Researcher: The target is a secreted protein or lipoprotein from Streptomyces, possibly just one domain of it: MPSKSVDPTAASKGSVLAVYGHYWEEQVKAYAKADTKDTDLRKYATKEALGRSIADALSLKQAGNVMRGAPTSDAKVTSIDLDKKTAVIRDCLDVSRWETVEKKSGKVLPFGQGALTRYETVASAEKWGAKWLITKVEPRETGC

The starting binder is a 112-residue nanobody: EVQLVESGGGLVQAGGSLRLSCVASGITISGRRYAWYRQPPGNERDWVATIMVFMILYADSVKGRFTVSRDNAKNTLYLQMNSLEPEDTATYYCWDPENEIWGQGTLVTVSS

A model of the two together, with the target as the first chain:
């Protein structure tokens, strides 16, 4: 059966986007309990991206807060280099339904004054062995 | 070279307000995590607040009284401190965790 592929990188782009989605799903799990233990975050993230998620979970824990809900993503791979094993993802991330909750009271805390809840994010990925991993996430304070 | 410079500290009476500034140079603050810490006289540095893109977290001792914000055009972070108490007396620092850089600090003294 002949294979039709217009973009020889399409399968790799699909894999990168799948990993990017899992990365956010694991952060949702981690931030729901303010703890990255017993999550699959390390399967999908490394370097600065992993460190940032761990630091954010710690900040939630120190504040006595957790998160409820989830972000939604509208991501595309904007560049991919199979020889260098790198990819760049551009996303319009919507966090408006991803709420911070004070654990003791159940109170939903407001977003920061002037915060964009729907904003552009640029993420970087690298292929380590057979697996893509998110390495860096750079939020932009630009609406989308 | 990345630098953080705090200003706006001073002497204020209990119940008063004060706004601290942290001006960053050598880096754009937009989209980055920053934190405020304070060091009361003779004590260790205590976490006050962390600002990210969509989320700001506060220590219990300052919730409802302190507000963090940023002005990307001025590359400046702010800490608005209201309803100040003598226990808020400390040197206040901004912190860039990604570059591991502290500012020099600005002293706030709250008198009875």
């Amino acid at each position: 059966m002949p294979s039709k592929s217009v973009d020889p990188t399409a399968a790799s782009k699909g894999s990168v986007l799948a990993v990017y989605g899992h990365y956010w799903e694991e952060q949702v799990k981690a931030y729901a309990k303010a703890d990255t233990k017993d999550t699959d975050l390390r399967k999908y993230a490394t370097k600065e991206a992993l460190g940032r998620s761990i630091a954010d979970a710690l900040s939630l824990k120190q504040a006595g807060n957790v998160m409820r809900g989830a972000p939604t993503s509208d991501a595309k791979v904007t560049s991919i280099d199979l020889d260098k094993k790198t990819a760049v993802i551009r996303d319009c991330l919507d966090v408006s339904r991803w709420e911070t909750v004070e654990k003791k009271s159940g109170k939903v805390l407001p977003f920061g004054q002037g915060a964009l809840t729907r904003y552009e994010t640029v993420a970087s990925a690298e292929k380590w062995g057979a697996k893509w991993l998110i390495t860096k996430v750079e939020p932009r304070e630009t609406g989308c | 070279e990345v630098q953080l410079v705090e200003s706006g500290g001073g002497l204020v009476q209990a119940g008063g307000s004060l706004r601290l500034s942290c001006v960053a140079s050598g880096i754009t603050i937009s989209g980055r995590r920053y934190a405020w810490y304070r060091q009361p006289p003779g004590n260790e540095r205590d976490w006050v607040a962390t600002i990210m893109v969509f989320m700001i977290l506060y220590a219990d001792s300052v919730k409802g009284r302190f507000t963090v914000s940023r002005d990307n055009a001025k590359n400046t972070l702010y800490l608005q401190m209201n309803s100040l108490e003598p226990e808020d007396t400390a040197t206040y620092y901004c912190w860039d965790p990604e570059n591991e850089i502290w500012g020099q600090g600005t002293l706030v003294t709250v008198s009875s």

How does it sit?

Modeller: Nothing here comes from an assay; the structures and all effects on binding are a model's predictions. Numbering runs sequentially along each chain, without an antibody scheme.

CDR2 supplies many of the contacts. Its V53 lies against the target's Y119 and P139, F54 against M67, V95, W98 and Y119, and M55 against M67. Along a target helix, the binder's M52 meets D56, L57 meets S59 and L60, and framework W47 meets Q62 and A63. In CDR1, R33 forms a salt bridge with the target's D56, and the G31 backbone hydrogen-bonds to its E141. Framework K63 and R70 pair with the target's E102 and E141, respectively.

Researcher: What does R33W/L57Y do, across CDR1 and CDR2?

Modeller: It is predicted to diminish binding, so the starting design remains the parent. R33 rests on the target's A55 and pairs with D56, while L57 lies along the same helix. With two large rings in their place, the variant has no dependable pose. Crowding is plausible, but I can't assign it to either substitution.

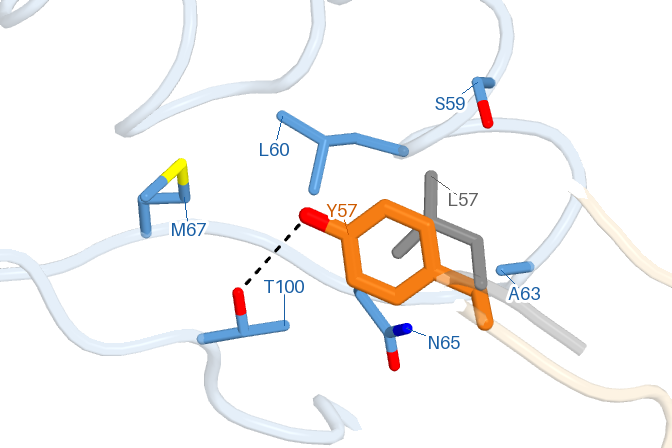
L57Y near the target's S59, L60 and A63, with the old side chain gray, the new one orange and target residues blue. In every panel, a dashed line is a polar contact in that particular model; some don't hold up in repeat predictions, and the text doesn't count them.

Researcher: And G31D/F54H, in the same loops?

Modeller: That pair scores below the parent and is dropped. Its placement is uncertain, so I can only reason from the old contacts. Aspartate would bring negative charge near the target's E141, and histidine would put a polar ring among the largely hydrophobic M67, V95 and W98. Either could be costly.

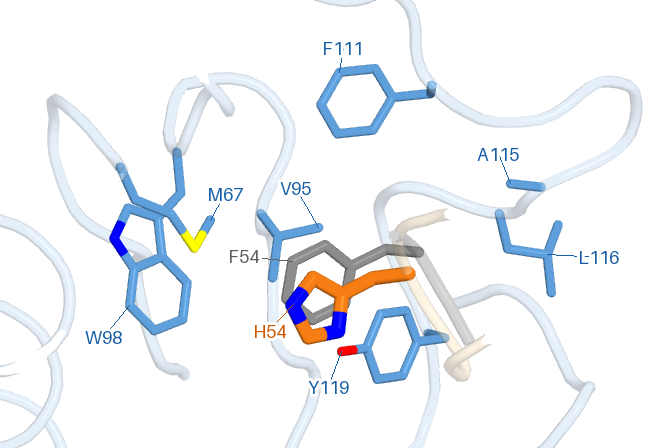
F54H with the target's M67, V95, W98 and Y119.

Researcher: What about R33W alone?

Modeller: It is expected to hurt, so it is set aside even without L57Y. Tryptophan cannot keep the salt bridge to the target's D56, and its rigid bulk may fit poorly against the helix. With no trustworthy pose, I can't separate those explanations.

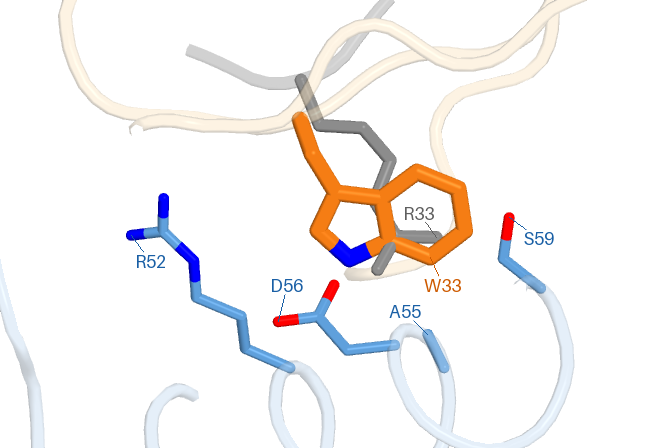
R33W beside the target's R52, A55 and D56.

Researcher: How does M55Y fare in CDR2?

Modeller: It scores below the parent, which stays. Methionine offers a flexible, nonpolar contact to the target's M67. The tyrosine variant finds no clear placement, perhaps because a broad ring cannot adapt to that space.

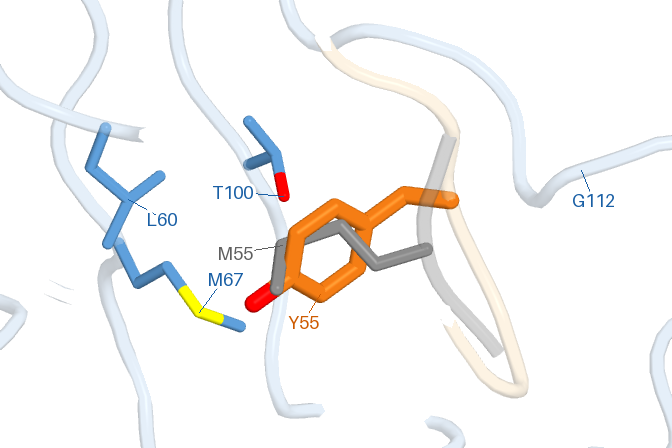
M55Y near the target's L60, M67 and T100.

Researcher: What happens with G31S/M55I?

Modeller: This is predicted to boost binding and becomes the parent. I55 lies against the target's T100 and L109 instead of M67, and S31 touches P139 in place of glycine's hydrogen bond to E141. Elsewhere, the binder's R70 loses its salt bridge, and R33 leaves the target's A55 for D56 and the like-charged R52. The new packing may outweigh those costs, though neither substitution can claim the gain alone.

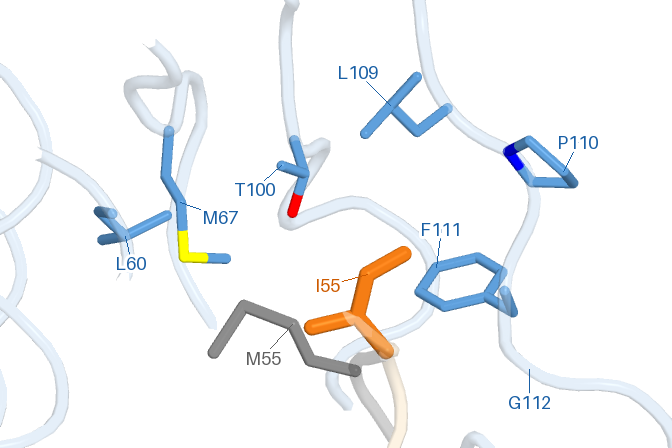
M55I with the target's M67, T100 and L109.

Researcher: And T50W/L57F, both in CDR2?

Modeller: The pair scores far below the parent and is discarded. T50 hydrogen-bonds to the target's S59, and L57 fits against S59, L60 and A63. The variant can't be placed reliably. Removing threonine's hydroxyl and adding two rings beside one stretch of helix probably spoils a close fit.

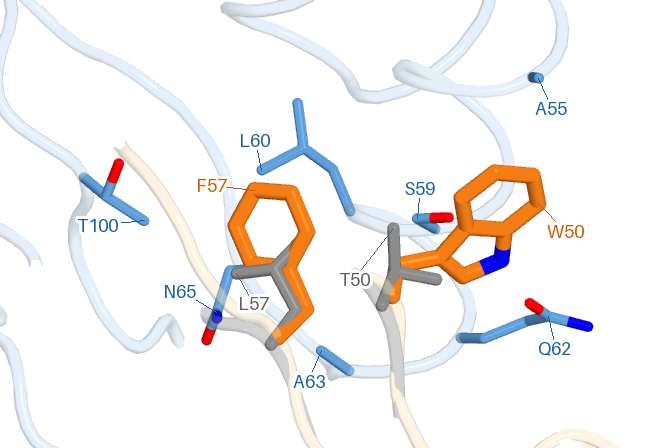
T50W/L57F laid onto the earlier design's pose, near the target's S59, L60 and A63.

Researcher: What does R33K/F54I give?

Modeller: It is expected to hurt badly, so the parent stands. R33 pairs with the target's D56, while F54 now contacts M67, V95, W98 and F111 and shares a backbone hydrogen bond with G112. Lysine keeps the charge and isoleucine stays hydrophobic, yet no convincing pose emerges. The contacts don't explain so large a drop.

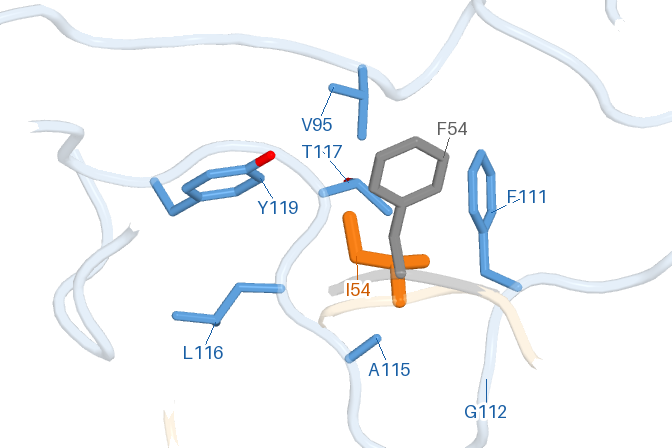
F54I laid onto the earlier design's pose, among the target's V95, F111 and Y119.

Researcher: What about Y58K, in CDR2?

Modeller: It is predicted to diminish binding sharply and is not kept. Y58 has no consistent contact with the target, yet the lysine variant's pose is unresolved. The ring may support the nanobody's own structure around CDR2, but that is an inference.

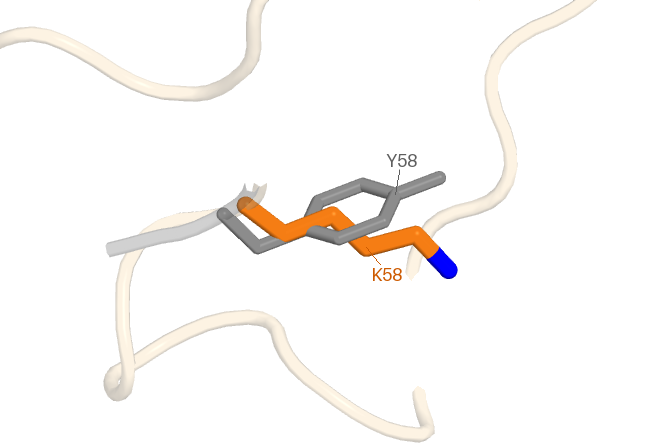
Y58K, with no target residue close enough to be drawn.

Researcher: And F54V by itself?

Modeller: This scores above the parent and replaces it. Valine gives up the target's M67 and W98, keeps V95 and F111, and adds A115. The backbone hydrogen bond to G112 survives. A compact hydrophobic side chain may seat more easily against this target loop. Since the similar isoleucine came paired with R33K, its own effect remains unknown.

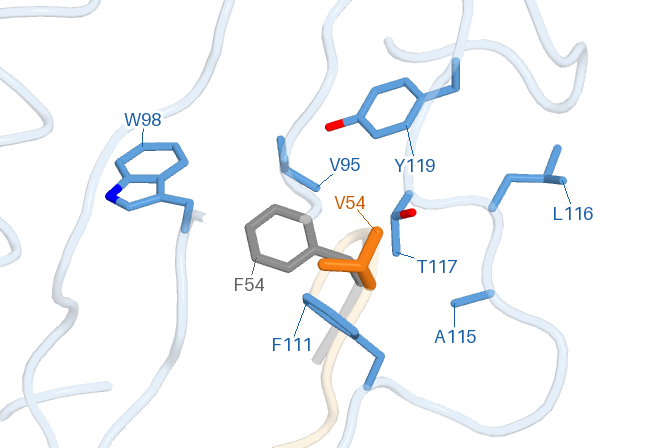
F54V among the target's V95, F111 and A115.

Researcher: How does R33I do in CDR1?

Modeller: It is expected to help, and it carries forward. Arginine pairs with the target's D56 but also sits close to the positive R52. Isoleucine gives up the salt bridge and simply packs against R52. Relief of repulsion may be worth more than the ion pair. Tryptophan also removed the charge and scored below its parent, so shape probably matters too.

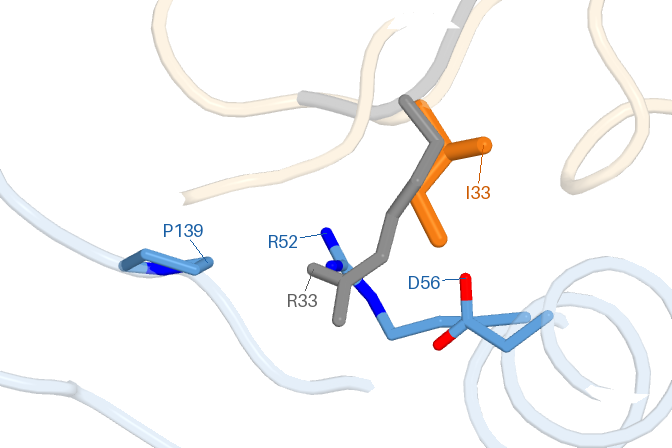
R33I beside the target's R52 and D56.

Researcher: What about R32L/V53P, in CDR1 and CDR2?

Modeller: That variant scores far below the parent and is dropped. Leucine would remove a positive charge near the target's K136, but proline replaces the valine that contacts Y119 and P139. No firm pose results. Proline restricts the backbone and could distort CDR2, though the pairing leaves the cause open.

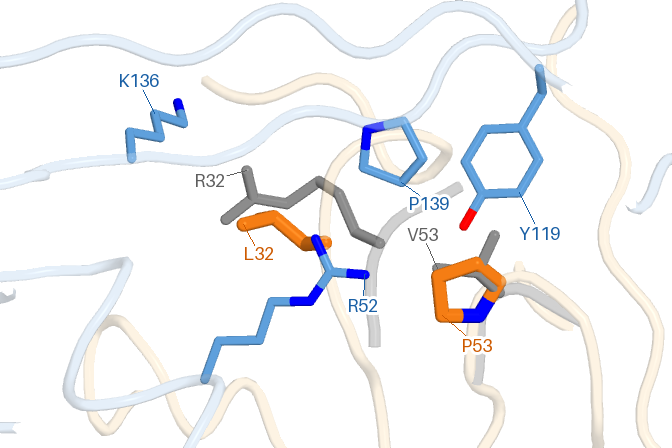
R32L/V53P near the target's Y119, K136 and P139.

Researcher: And L57Q, in CDR2?

Modeller: A steep loss of binding is predicted, so leucine stays. It covers the target's S59, L60 and A63, whereas the glutamine variant has no settled position. A polar amide probably suits that largely nonpolar patch poorly. Both variants with a ring here also scored below their parents, although each carried another substitution.

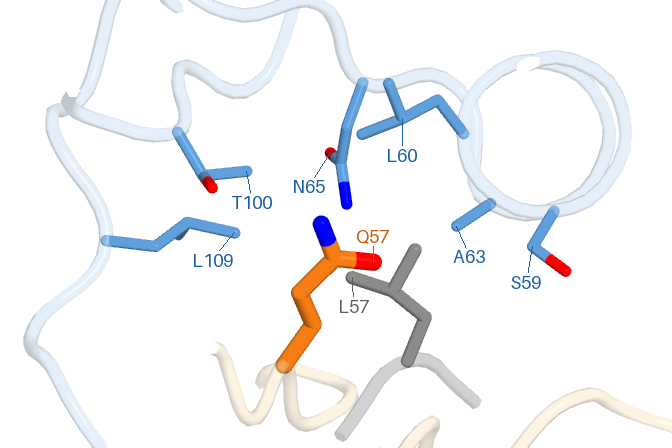
L57Q against the target's S59, L60 and A63.

Researcher: What does S31N/I56Q do across the two loops?

Modeller: It is predicted to boost binding, making it the new parent. N31 keeps serine's contact with the target's P139 and adds a hydrogen bond to the R140 backbone. I56 has no lasting contact in the parent, and Q56 only grazes the target's G112. The hydrogen bond could contribute, as could a polar residue at a seemingly exposed position.

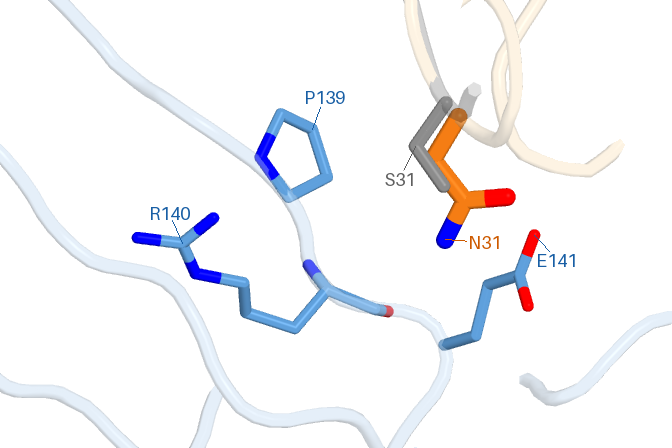
S31N with the target's P139, R140 and E141.

Researcher: How about S30Q, in CDR1?

Modeller: It is expected to hurt considerably and is left out. Serine and glutamine both rest against the target's E141, so the contacts don't account for the difference.

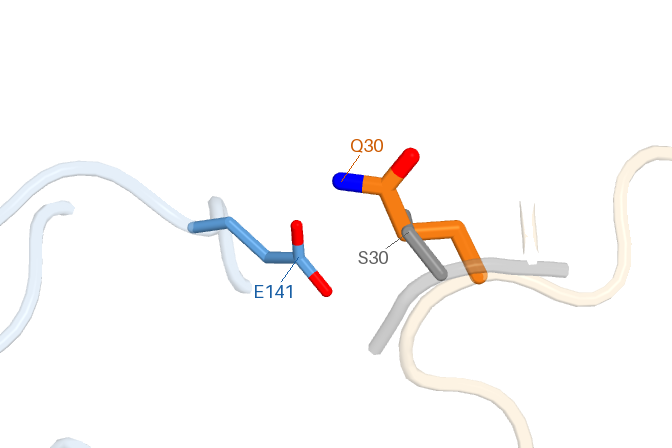
S30Q beside the target's E141.

Researcher: And N31S/R32K, also in CDR1?

Modeller: The pair scores above the parent and takes its place. S31 gives up the target's P139 and R140, and K32 lacks arginine's close approach to the like-charged K136. Neither holds a regular contact. Meanwhile the binder's I33 loses contacts it has in the parent with A55 and D56, and Y34 gains packing on the target's R52 and A55, plus a hydrogen bond to the A55 backbone. The benefit may come from reduced repulsion and this rearrangement of CDR1.

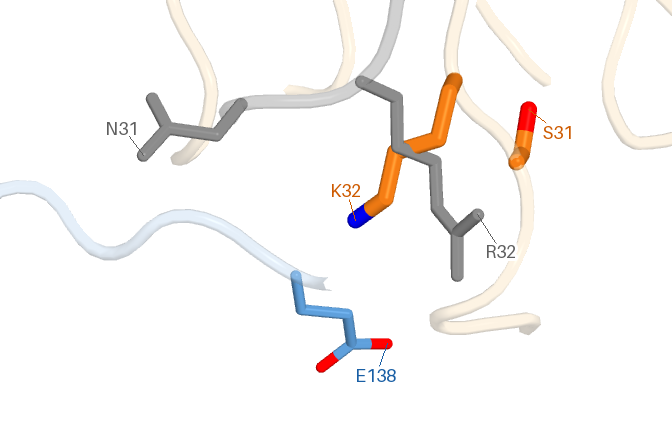
N31S/R32K near the target's E138, with the old binder laid onto the new pose.

Researcher: What happens with S30Q/P97V, in CDR1 and CDR3?

Modeller: It is predicted to diminish binding, so the parent is retained. S30 only brushes the target's K136, while Q30 reaches E141 and hydrogen-bonds to the P139 backbone. V97 touches the target's A55, as proline does. But the pose shifts: the binder's S31 gains the target's R52 and P139, I33 regains A55, and Y34 loses its hold on R52 and A55. That loss may outweigh the additions.

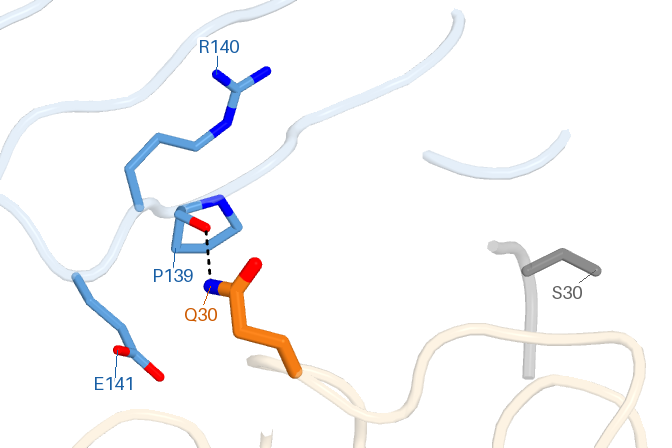
S30Q near the target's P139, R140 and E141, with the old binder laid onto the new pose.

Researcher: Which design is best overall?

Modeller: The one reached with N31S/R32K, which differs from the start by G31S/R32K/R33I/F54V/M55I/I56Q. It scores far above the start, and its interface is predicted with confidence.

Its sequence is: EVQLVESGGGLVQAGGSLRLSCVASGITISSKIYAWYRQPPGNERDWVATIMVVIQLYADSVKGRFTVSRDNAKNTLYLQMNSLEPEDTATYYCWDPENEIWGQGTLVTVSS

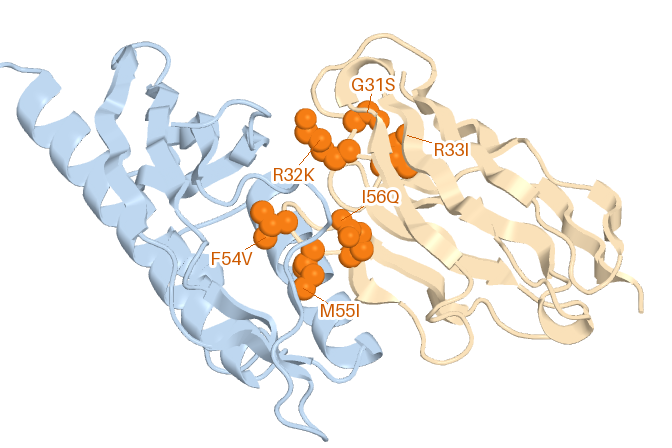
The whole final complex, with the target pale blue, the binder pale orange and side chains that differ from the start as orange spheres.

Researcher: So what does this target want from a binder?

Modeller: The predictions favor modest hydrophobic side chains in CDR2: V53 on the target's Y119 and P139, V54 on V95, F111 and A115, I55 on T100 and L109, and L57 on S59, L60 and A63. The backbone at binder position 54 also bonds to the target's G112.

Along the target helix, the binder's Y34 hydrogen-bonds to A55, D56 and S59, and T50 to S59, with packing from W47, M52, W95 and P97. Near the target's R52, the predictions favor neutral isoleucine at binder position 33, while the binder's E98 supplies an opposite charge. Framework K63 pairs with the target's E102 and N72 bonds to E141, though several of these residues are never varied.

The predictions argue against large rings at binder positions 33 and 55, glutamine at 30 or 57, and lysine in place of Y58. Rings at 50 and 57 and proline at 53 are suspect, but appear only in pairs. Extra contacts alone are a poor guide, since a variant can gain a hydrogen bond and still score below its parent.